# Mutating a minibinder against a Nudix hydrolase domain protein

The target is a Nudix hydrolase domain-containing protein from the unclassified Parcubacteria group, possibly a single domain of it. Its site is a mostly helical surface where positively charged arginines lie among leucines.

Target sequence: MITHQRHFACAVICRRTREGLQALVFESVTTNPRTGRAGKIKLKFPGGMQKGLETAFETMTREVQEETGLKVTGARRVYERESPENRKIIQFGFLVEIDDCTGVLHTRGMRDGNTTLSKPTWVDVRVILRGGLIDNHHRMFLAALRDFRRC

The starting design, a 69-residue minibinder: SREETAYRLIAIVDVVLERVNPPKEAEDRALRLLAEMLDALGDPEEFERVMDEVIELLKEAIREAERNQ

The predicted pose of the binder on its target:
């Protein structure tokens, strides 16, 4: 069987504060179009699906700029796995330090189909660990935390 | 330091979870324990207690994976 794989790429954008390590996330809510019922609020890292012939890095930087306003100038790829929900999709995760970004964060959320995203928000990693990350993002998050200690 | 130890343990948890691929409930429990460990950085007795819980959780996950192989 020949499979055609596309990719999804996200960034765990981190900063260190005197109160601890934070990462940039959105609160995400998806509404079921059949019932009109909103799902639970989940945390999402900036990212999205490949367009055209983008590399994983290009997908990540485009989506980060669109969703957050930040321009990524350096990153480390820390995660690569087939999506458990769709094996035709490879998920990439990047660790990005805020010092390798320029630009100004967006101050408003956005809507993408049946999903509403909050404005990008810095959240303490302890809260993220306890919160409901959307689907399989927690494995990507752990990979990012592992590699952050090297900095 | 306790912070360095915590992040080393996070790395071990990452490797174990990837290798064992446990049910979501077990993963969620592991993540909550990691958050508790980071909360306890300023309290040596509590940090050691939580670290021991993380280690025991890892041991059980490995034993469970071995029994199922």
């Amino acid at each position: 069987m020949i499979t055609h794989q596309r990719h999804f790429a996200c960034a765990v954008i981190c900063r260190r504060t005197r109160e601890g390590l934070q990462a940039l996330v959105f609160e995400s809510v998806t509404t079921n179009p059949r019932t009109g019922r909103a799902g639970k609020i989940k945390l999402k890292f900036p990212g999205g699906m490949q367009k055209g012939l983008e590399t994983a890095f290009e997908t990540m930087t485009r989506e980060v700029q669109e969703e957050t306003g930040l321009k990524v100038t350096g990153a480390r790829r820390v995660y690569e796995r087939e999506s458990p929900e769709n094996r035709k999709i490879i998920q990439f995760g990047f660790l990005v330090e805020i010092d390798d970004c320029t630009g100004v964060l967006h101050t408003r959320g956005m809507r993408d189909g049946n999903t509403t995203l909050s404005k990008p928000t810095w959240v303490d990693v302890r809260v993220i660990l306890r919160g409901g990350l959307i689907d399989n993002h927690h494995r990507m998050f752990l990979a990012a935390l592992r590699d952050f200690r090297r900095c | 330091s306790r912070e360095e130890t915590a992040y080393r343990l996070i790395a071990i948890v990452d490797v174990v979870l990837e290798r064992v691929n446990p049910p979501k409930e077990a993963e969620d429990r592991a993540l909550r324990l990691l958050a508790e460990m980071l909360d306890a950085l300023g309290d040596p007795e509590e940090f050691e207690r939580v670290m021991d819980e993380v280690i025991e959780l890892l041991k059980e996950a490995i034993r469970e994976a071995e029994r199922n192989q």

The binder meets the site with helices 1 and 2 and the loop between them. Each round mutates the baseline, the best design so far, and is judged against it. All structures and effects are computed, and none is confirmed by experiment.

1. Does the E3D+E18K variant enhance binding to the target? No, it sharply reduces predicted binding. In binder helix 1, E3 forms a salt bridge with target R16, and E18 with target R81. Both bridges disappear. Aspartate may be too short to reach, and lysine brings positive charge toward arginines, but their shares of the loss cannot be separated.

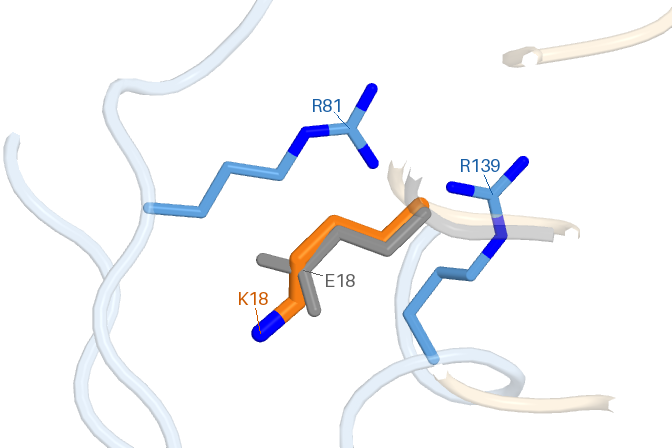
E18K beside target R81 and R139, with the old side chain gray, the new one orange and target residues blue. The close-ups each come from a single predicted structure, whose polar contacts are dashed; the description keeps to bonds found in a majority of the models.

2. Could you tell me whether A35E+E36R is likely to hurt the interaction? Yes, it is predicted to hurt badly. In binder helix 2, A35 nestles against target R126, L129 and R130, while E36 grazes R130. The variant cannot be placed reliably on the target. Glutamate may crowd the alanine's niche, and the new arginine may repel R130.

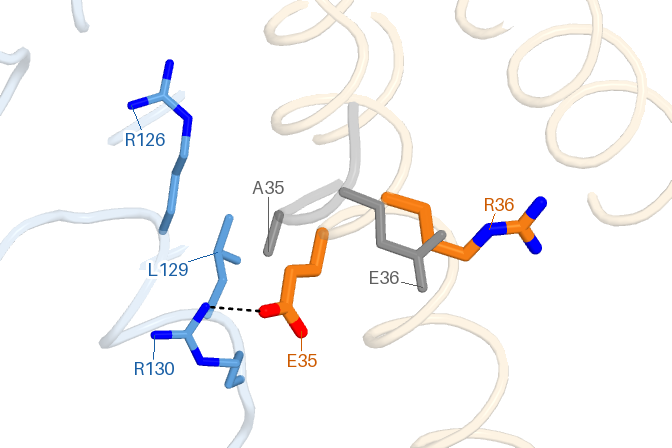
A35E+E36R with target R126, L129 and R130.

3. Consider E3N+N21D+L38I. Does it raise, lower or preserve binding? It lowers predicted binding greatly. In the baseline, binder E3 pairs with target R16, loop residue N21 hydrogen-bonds to target R139, and L38 in helix 2 rests on target R126. With all three changed, the binder's position becomes uncertain, so contacts cannot identify the cause.

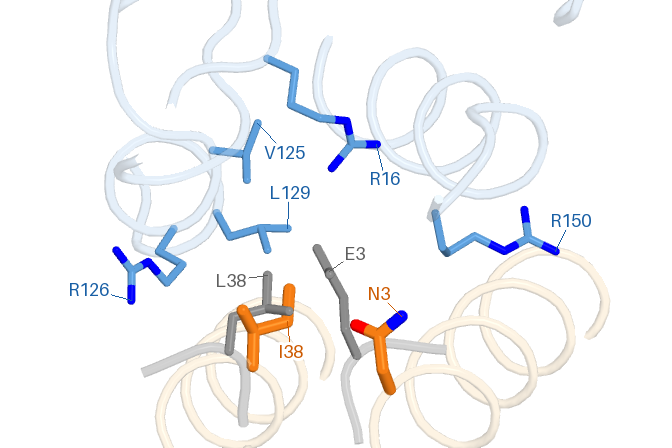
L38I and E3N with target R16, V125, R126 and L129.

4. Would you say the E27K variant binds more tightly or more loosely than the baseline? Far more loosely, by prediction. Binder E27, in helix 2, hydrogen-bonds to and lies against target H138, and forms a salt bridge with target R139. Lysine only brushes H138, and binder L17 and N21 also lose their hydrogen bonds to R139. The acid appears to hold a wider network together.

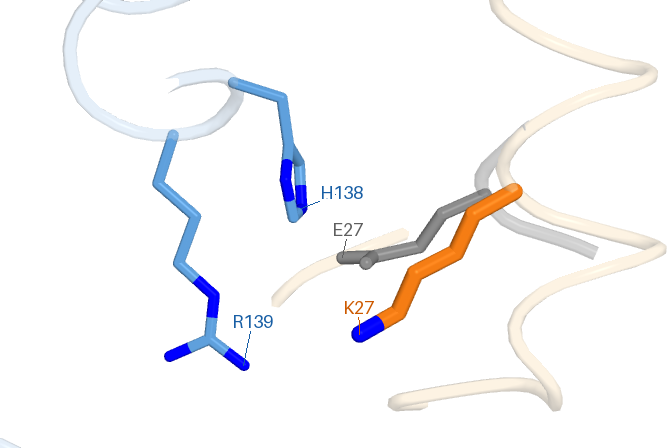
E27K with target H138 and R139.

5. Does Y7F strengthen binding to the target? Yes, modelled binding is stronger, and Y7F joins the baseline. Binder Y7, in helix 1, lies against target L21 and R149, and phenylalanine keeps the L21 contact. A ring without the hydroxyl may suit this nonpolar neighbor better, though no new contact explains the gain.

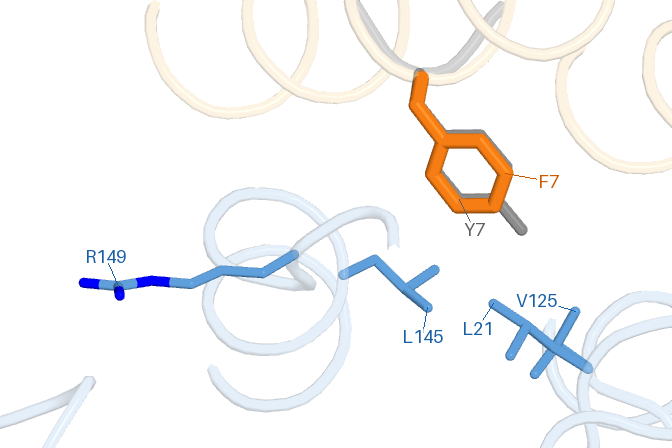
Y7F with target L21, V125, L145 and R149.

6. Does the A11E+D14I+D39E variant enhance binding? No, computed binding falls steeply. Binder A11 touches target R146, binder D14 pairs with that arginine and touches target L142, and binder D39 bridges target R126 and R130. The variant has no dependable placement. Crowding at 11, lost charge at 14 or extra length at 39 could each contribute.

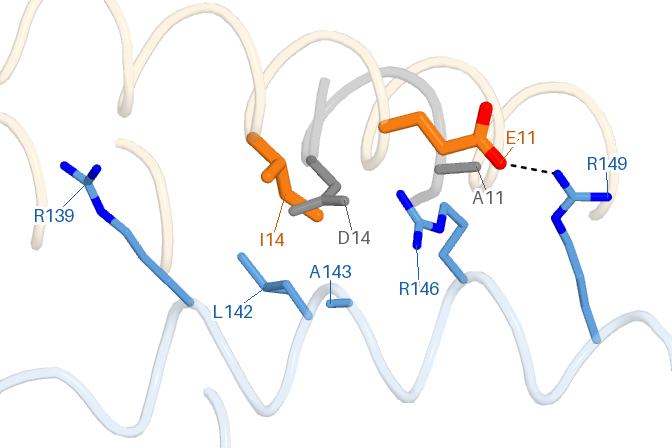
D14I and A11E with target L142, A143, R146 and R149.

7. Could you let me know whether D14H is likely to hurt the interaction? No, the predicted interaction stays about the same, and the baseline keeps D14. Histidine at this helix 1 position gives up the salt bridge to target R146 but lies against target Y79, L142, A143 and R146. Binder L17 also gains contact with target R139. Broader packing plausibly offsets the missing charge pair.

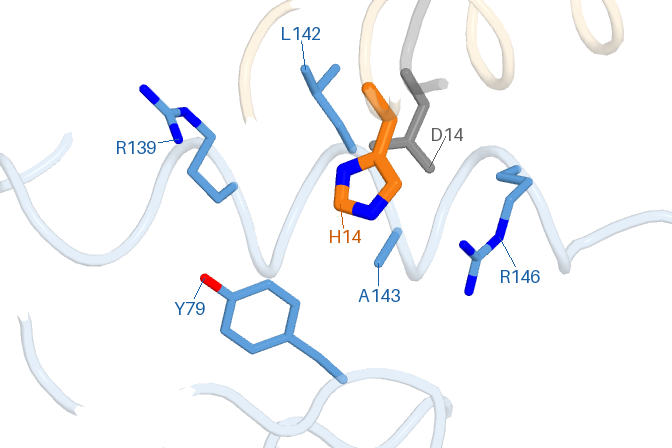
D14H with target Y79, R139, L142, A143 and R146.

8. Consider D14E+E18D+L34R. Does it raise, lower or preserve binding? It lowers modelled binding by a wide margin. In the baseline, binder D14 pairs with target R146 and E18 with target R81 and R139, while L34 in helix 2 skims target L129 and L142. No trustworthy arrangement emerges for the variant. Resized acids may miss their partners, and arginine may sit poorly beside leucines.

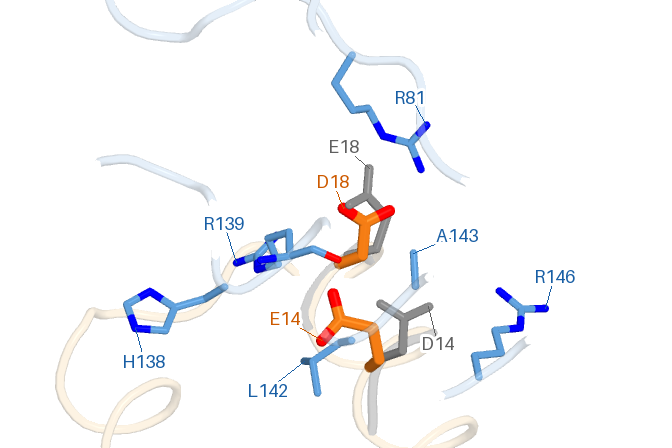
D14E and E18D overlaid on the baseline's pose, with target R81, R139, L142 and R146.

9. Would you tell me whether E18A+N21S+L38V binds more tightly or more loosely than the baseline? Much more loosely, in the prediction. All three binder side chains shrink: E18, which bridges target R81 and R139; N21, which hydrogen-bonds to R139; and L38, which leans on target R126. Losing reach to these arginines is a plausible cause, but the variant's placement is too uncertain to tell.

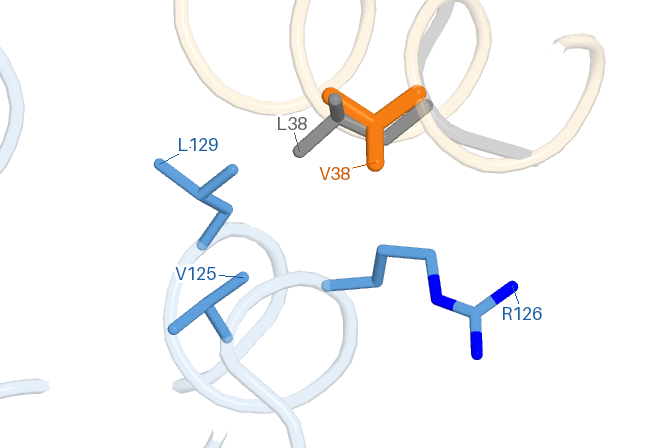
L38V overlaid on the baseline's pose, with target V125, R126 and L129.

10. Does F7Y+L17E strengthen binding? No, predicted binding gets much weaker. Tyrosine at binder position 7 regains contact with target R149 but undoes the favorable mutation of round 5. Further along helix 1, E17 loses the backbone hydrogen bond that L17 makes to target R139, and binder E18 loses its bridge to R139. That disruption may add to the cost.

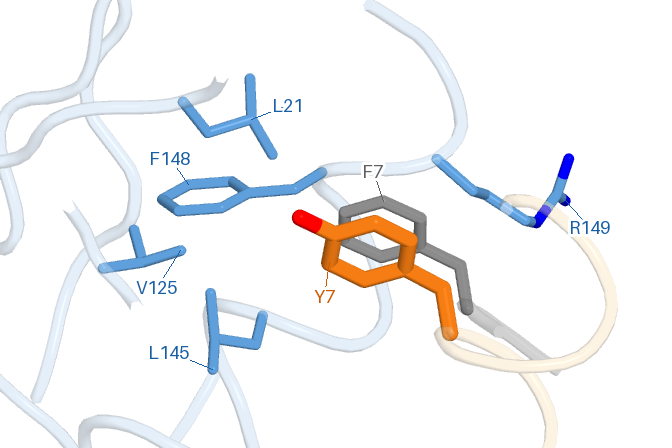
F7Y with target L21, L145, F148 and R149.

11. Does the I10D+L38W variant enhance binding? No, it greatly reduces computed binding. Binder I10, in helix 1, sits against target L145, and binder L38 against target R126. The variant finds no convincing position. A charge facing leucine is probably costly, and tryptophan may be too bulky, though neither is tested alone.

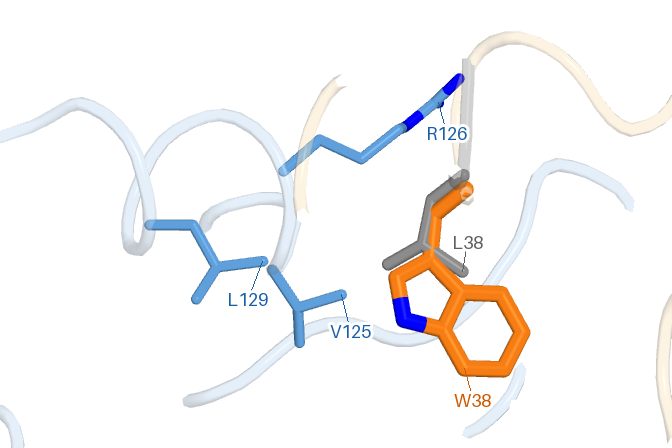
L38W overlaid on the baseline's pose, with target V125, R126 and L129.

12. Could you say whether K24R+L31M is likely to hurt the interaction? No, it is predicted to help, and both mutations enter the baseline. In binder helix 2, K24 has no lasting partner, whereas R24 hydrogen-bonds to the backbone of target loop residues L133 and D135 and rests on target H138. Binder M31 keeps leucine's contacts with target L129, H138 and L142, and binder R32 now touches target R130. Arginine's multiple hydrogen-bond donors seem suited to the loop, but methionine may contribute too.

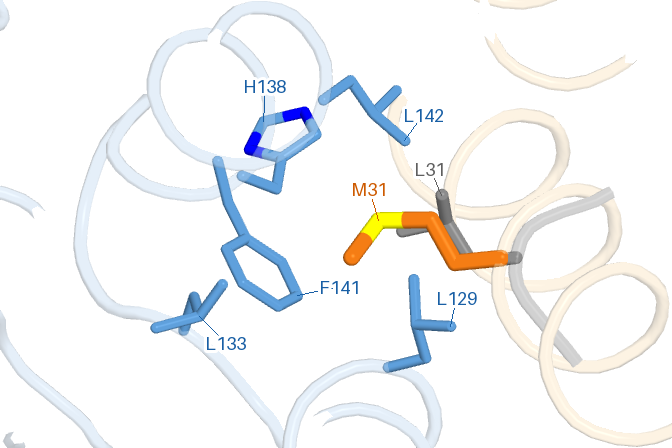
L31M with target L129, L133, H138, F141 and L142.

13. Consider N21D+D52R. Does it raise, lower or preserve binding? It roughly preserves predicted binding, and neither mutation is kept. In the binder loop, D21 replaces asparagine's hydrogen bond to target R139 with a salt bridge. Binder position 52, in helix 3, has no stable target contact either way. R139 already has acidic partners, so another may add little.

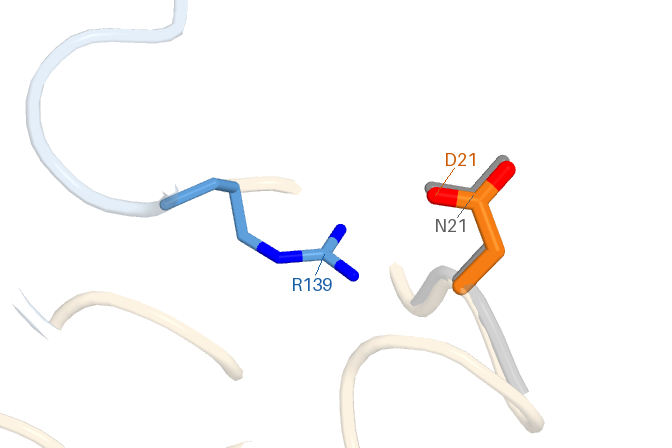
N21D with target R139.

14. Would you expect A11G+A35G+L38M to bind more tightly or more loosely than the baseline? More loosely, as modelled. Binder G11 only grazes target R146, and G35 only grazes target R126, L129 and R130, where the alanines fit closely. Binder M38 still meets R126, but binder R32 loses R130. The missing methyl groups may matter, and glycine also tends to destabilize helices.

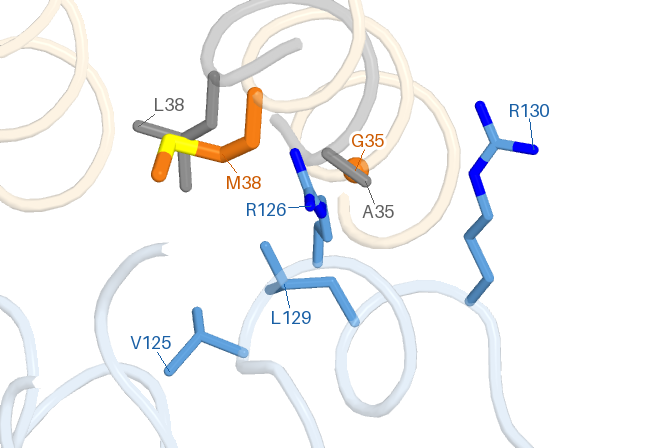
A35G and L38M with target V125, R126, L129 and R130.

15. Does R24Y+M31A strengthen binding? No, computed binding gets far weaker. Binder Y24 lies against target D135 and H138 without arginine's hydrogen bonds to the loop. Binder A31 keeps target L129 but no longer reaches H138 or L142. Binder R32 loses target R130, although E27 gains packing on target R139. Lost hydrogen bonds and a less filled hydrophobic patch could both be responsible.

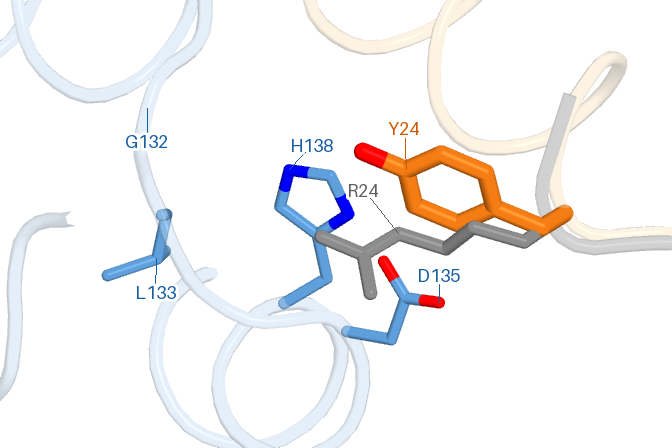
R24Y with target G132, L133, D135 and H138.

16. Does the V15D+N21D+L57V variant enhance binding? Yes, it enhances predicted binding, and all three mutations are carried forward. In binder helix 1, D15 forms a salt bridge with target R146 where valine has no regular contact. Binder position 21 trades its hydrogen bond to target R139 for a bridge to target R81, and binder F7 and I10 gain contact with R146. Position 57, in helix 3, stays out of the interface. Since the N21D variant of round 13 is neutral, V15D is a tempting explanation, but it is not isolated.

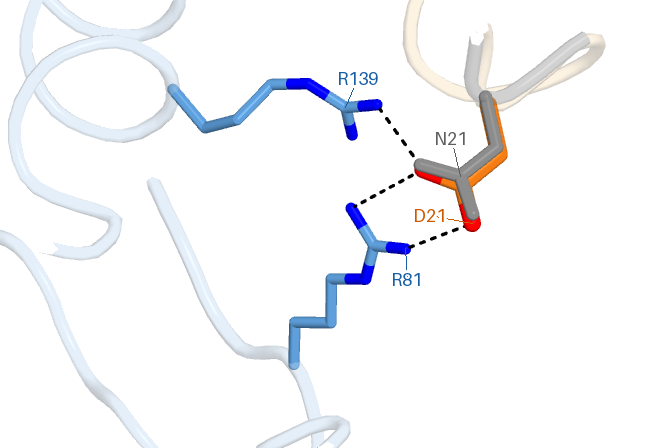
N21D with target R81 and R139.

17. Could you tell me whether L17Y+R24S+R32M is likely to hurt the interaction? Yes, it is expected to hurt. Binder Y17 retains the backbone hydrogen bond to target R139, and M32 still touches target R130. Binder S24, however, loses arginine's hold on target L133, D135 and H138, and binder E27 lets go of H138 too. This points toward position 24 without clearing the other mutations.

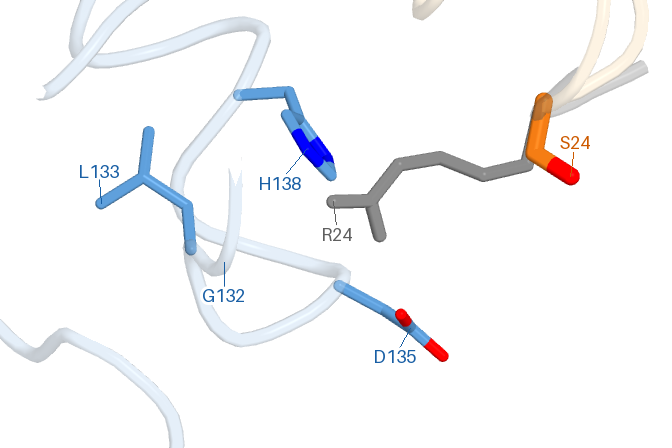
R24S with target G132, L133, D135 and H138.

18. Consider L17V. Does it raise, lower or preserve binding? It preserves modelled binding, more or less, and the baseline keeps L17. Binder V17 rests against target R139 in place of leucine's backbone hydrogen bond to it. That bond therefore seems dispensable, at least when nonpolar packing replaces it.

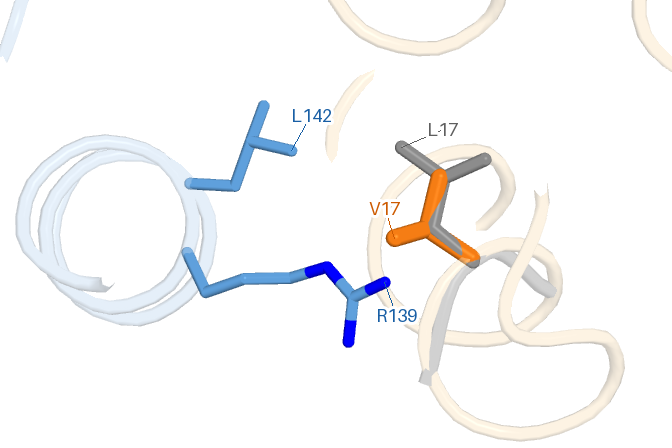
L17V with target R139 and L142.

The best design is the baseline from round 16, carrying Y7F+V15D+N21D+K24R+L31M+L57V. It is predicted to bind far better than the starting design, and its interface is modelled with confidence.

Final sequence: SREETAFRLIAIVDDVLERVDPPREAEDRAMRLLAEMLDALGDPEEFERVMDEVIEVLKEAIREAERNQ

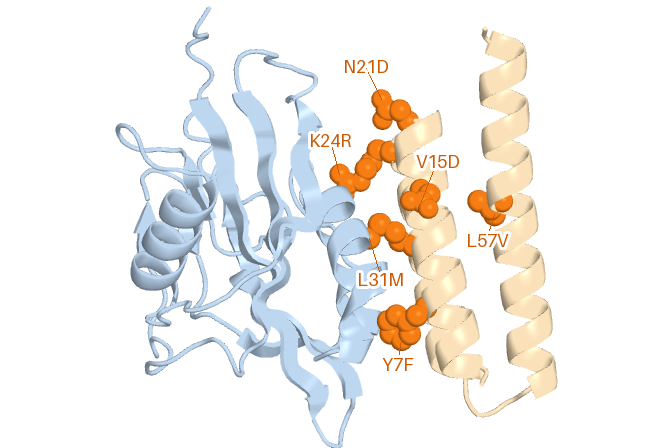
The final complex, with the target pale blue, the binder pale orange and side chains that differ from the start as orange spheres.

The predictions favor a binder that meets the target's arginines with acids. Binder E27, facing target H138 and R139, has the most direct support. Binder E18 also pairs with target R139, D21 with target R81, D14 and D15 with target R146, E4 with target R149, and D39 with target R126 and R130. Position 14 tolerates histidine. At binder position 24 the favored designs instead carry arginine, which reaches the backbone of the target's L133 and D135.

Among these charges, the predictions favor close nonpolar packing: phenylalanine over tyrosine at binder position 7, near target L21; isoleucine at 10, against target L145; and a long hydrophobic side chain such as methionine at 31, spanning target L129, H138 and L142. The favored designs also keep small alanines at 11 and 35, leucines at 34 and 38, and leucine or equally valine at 17.

The clearest thing to avoid is lysine at binder position 27. Combined mutations, which give less certain evidence, also argue against reversing or shortening E18, placing charges at 10, 11, 17, 34 or 35, trimming the contact alanines to glycine, shrinking M31, resizing L38, or exchanging R24 for tyrosine or serine.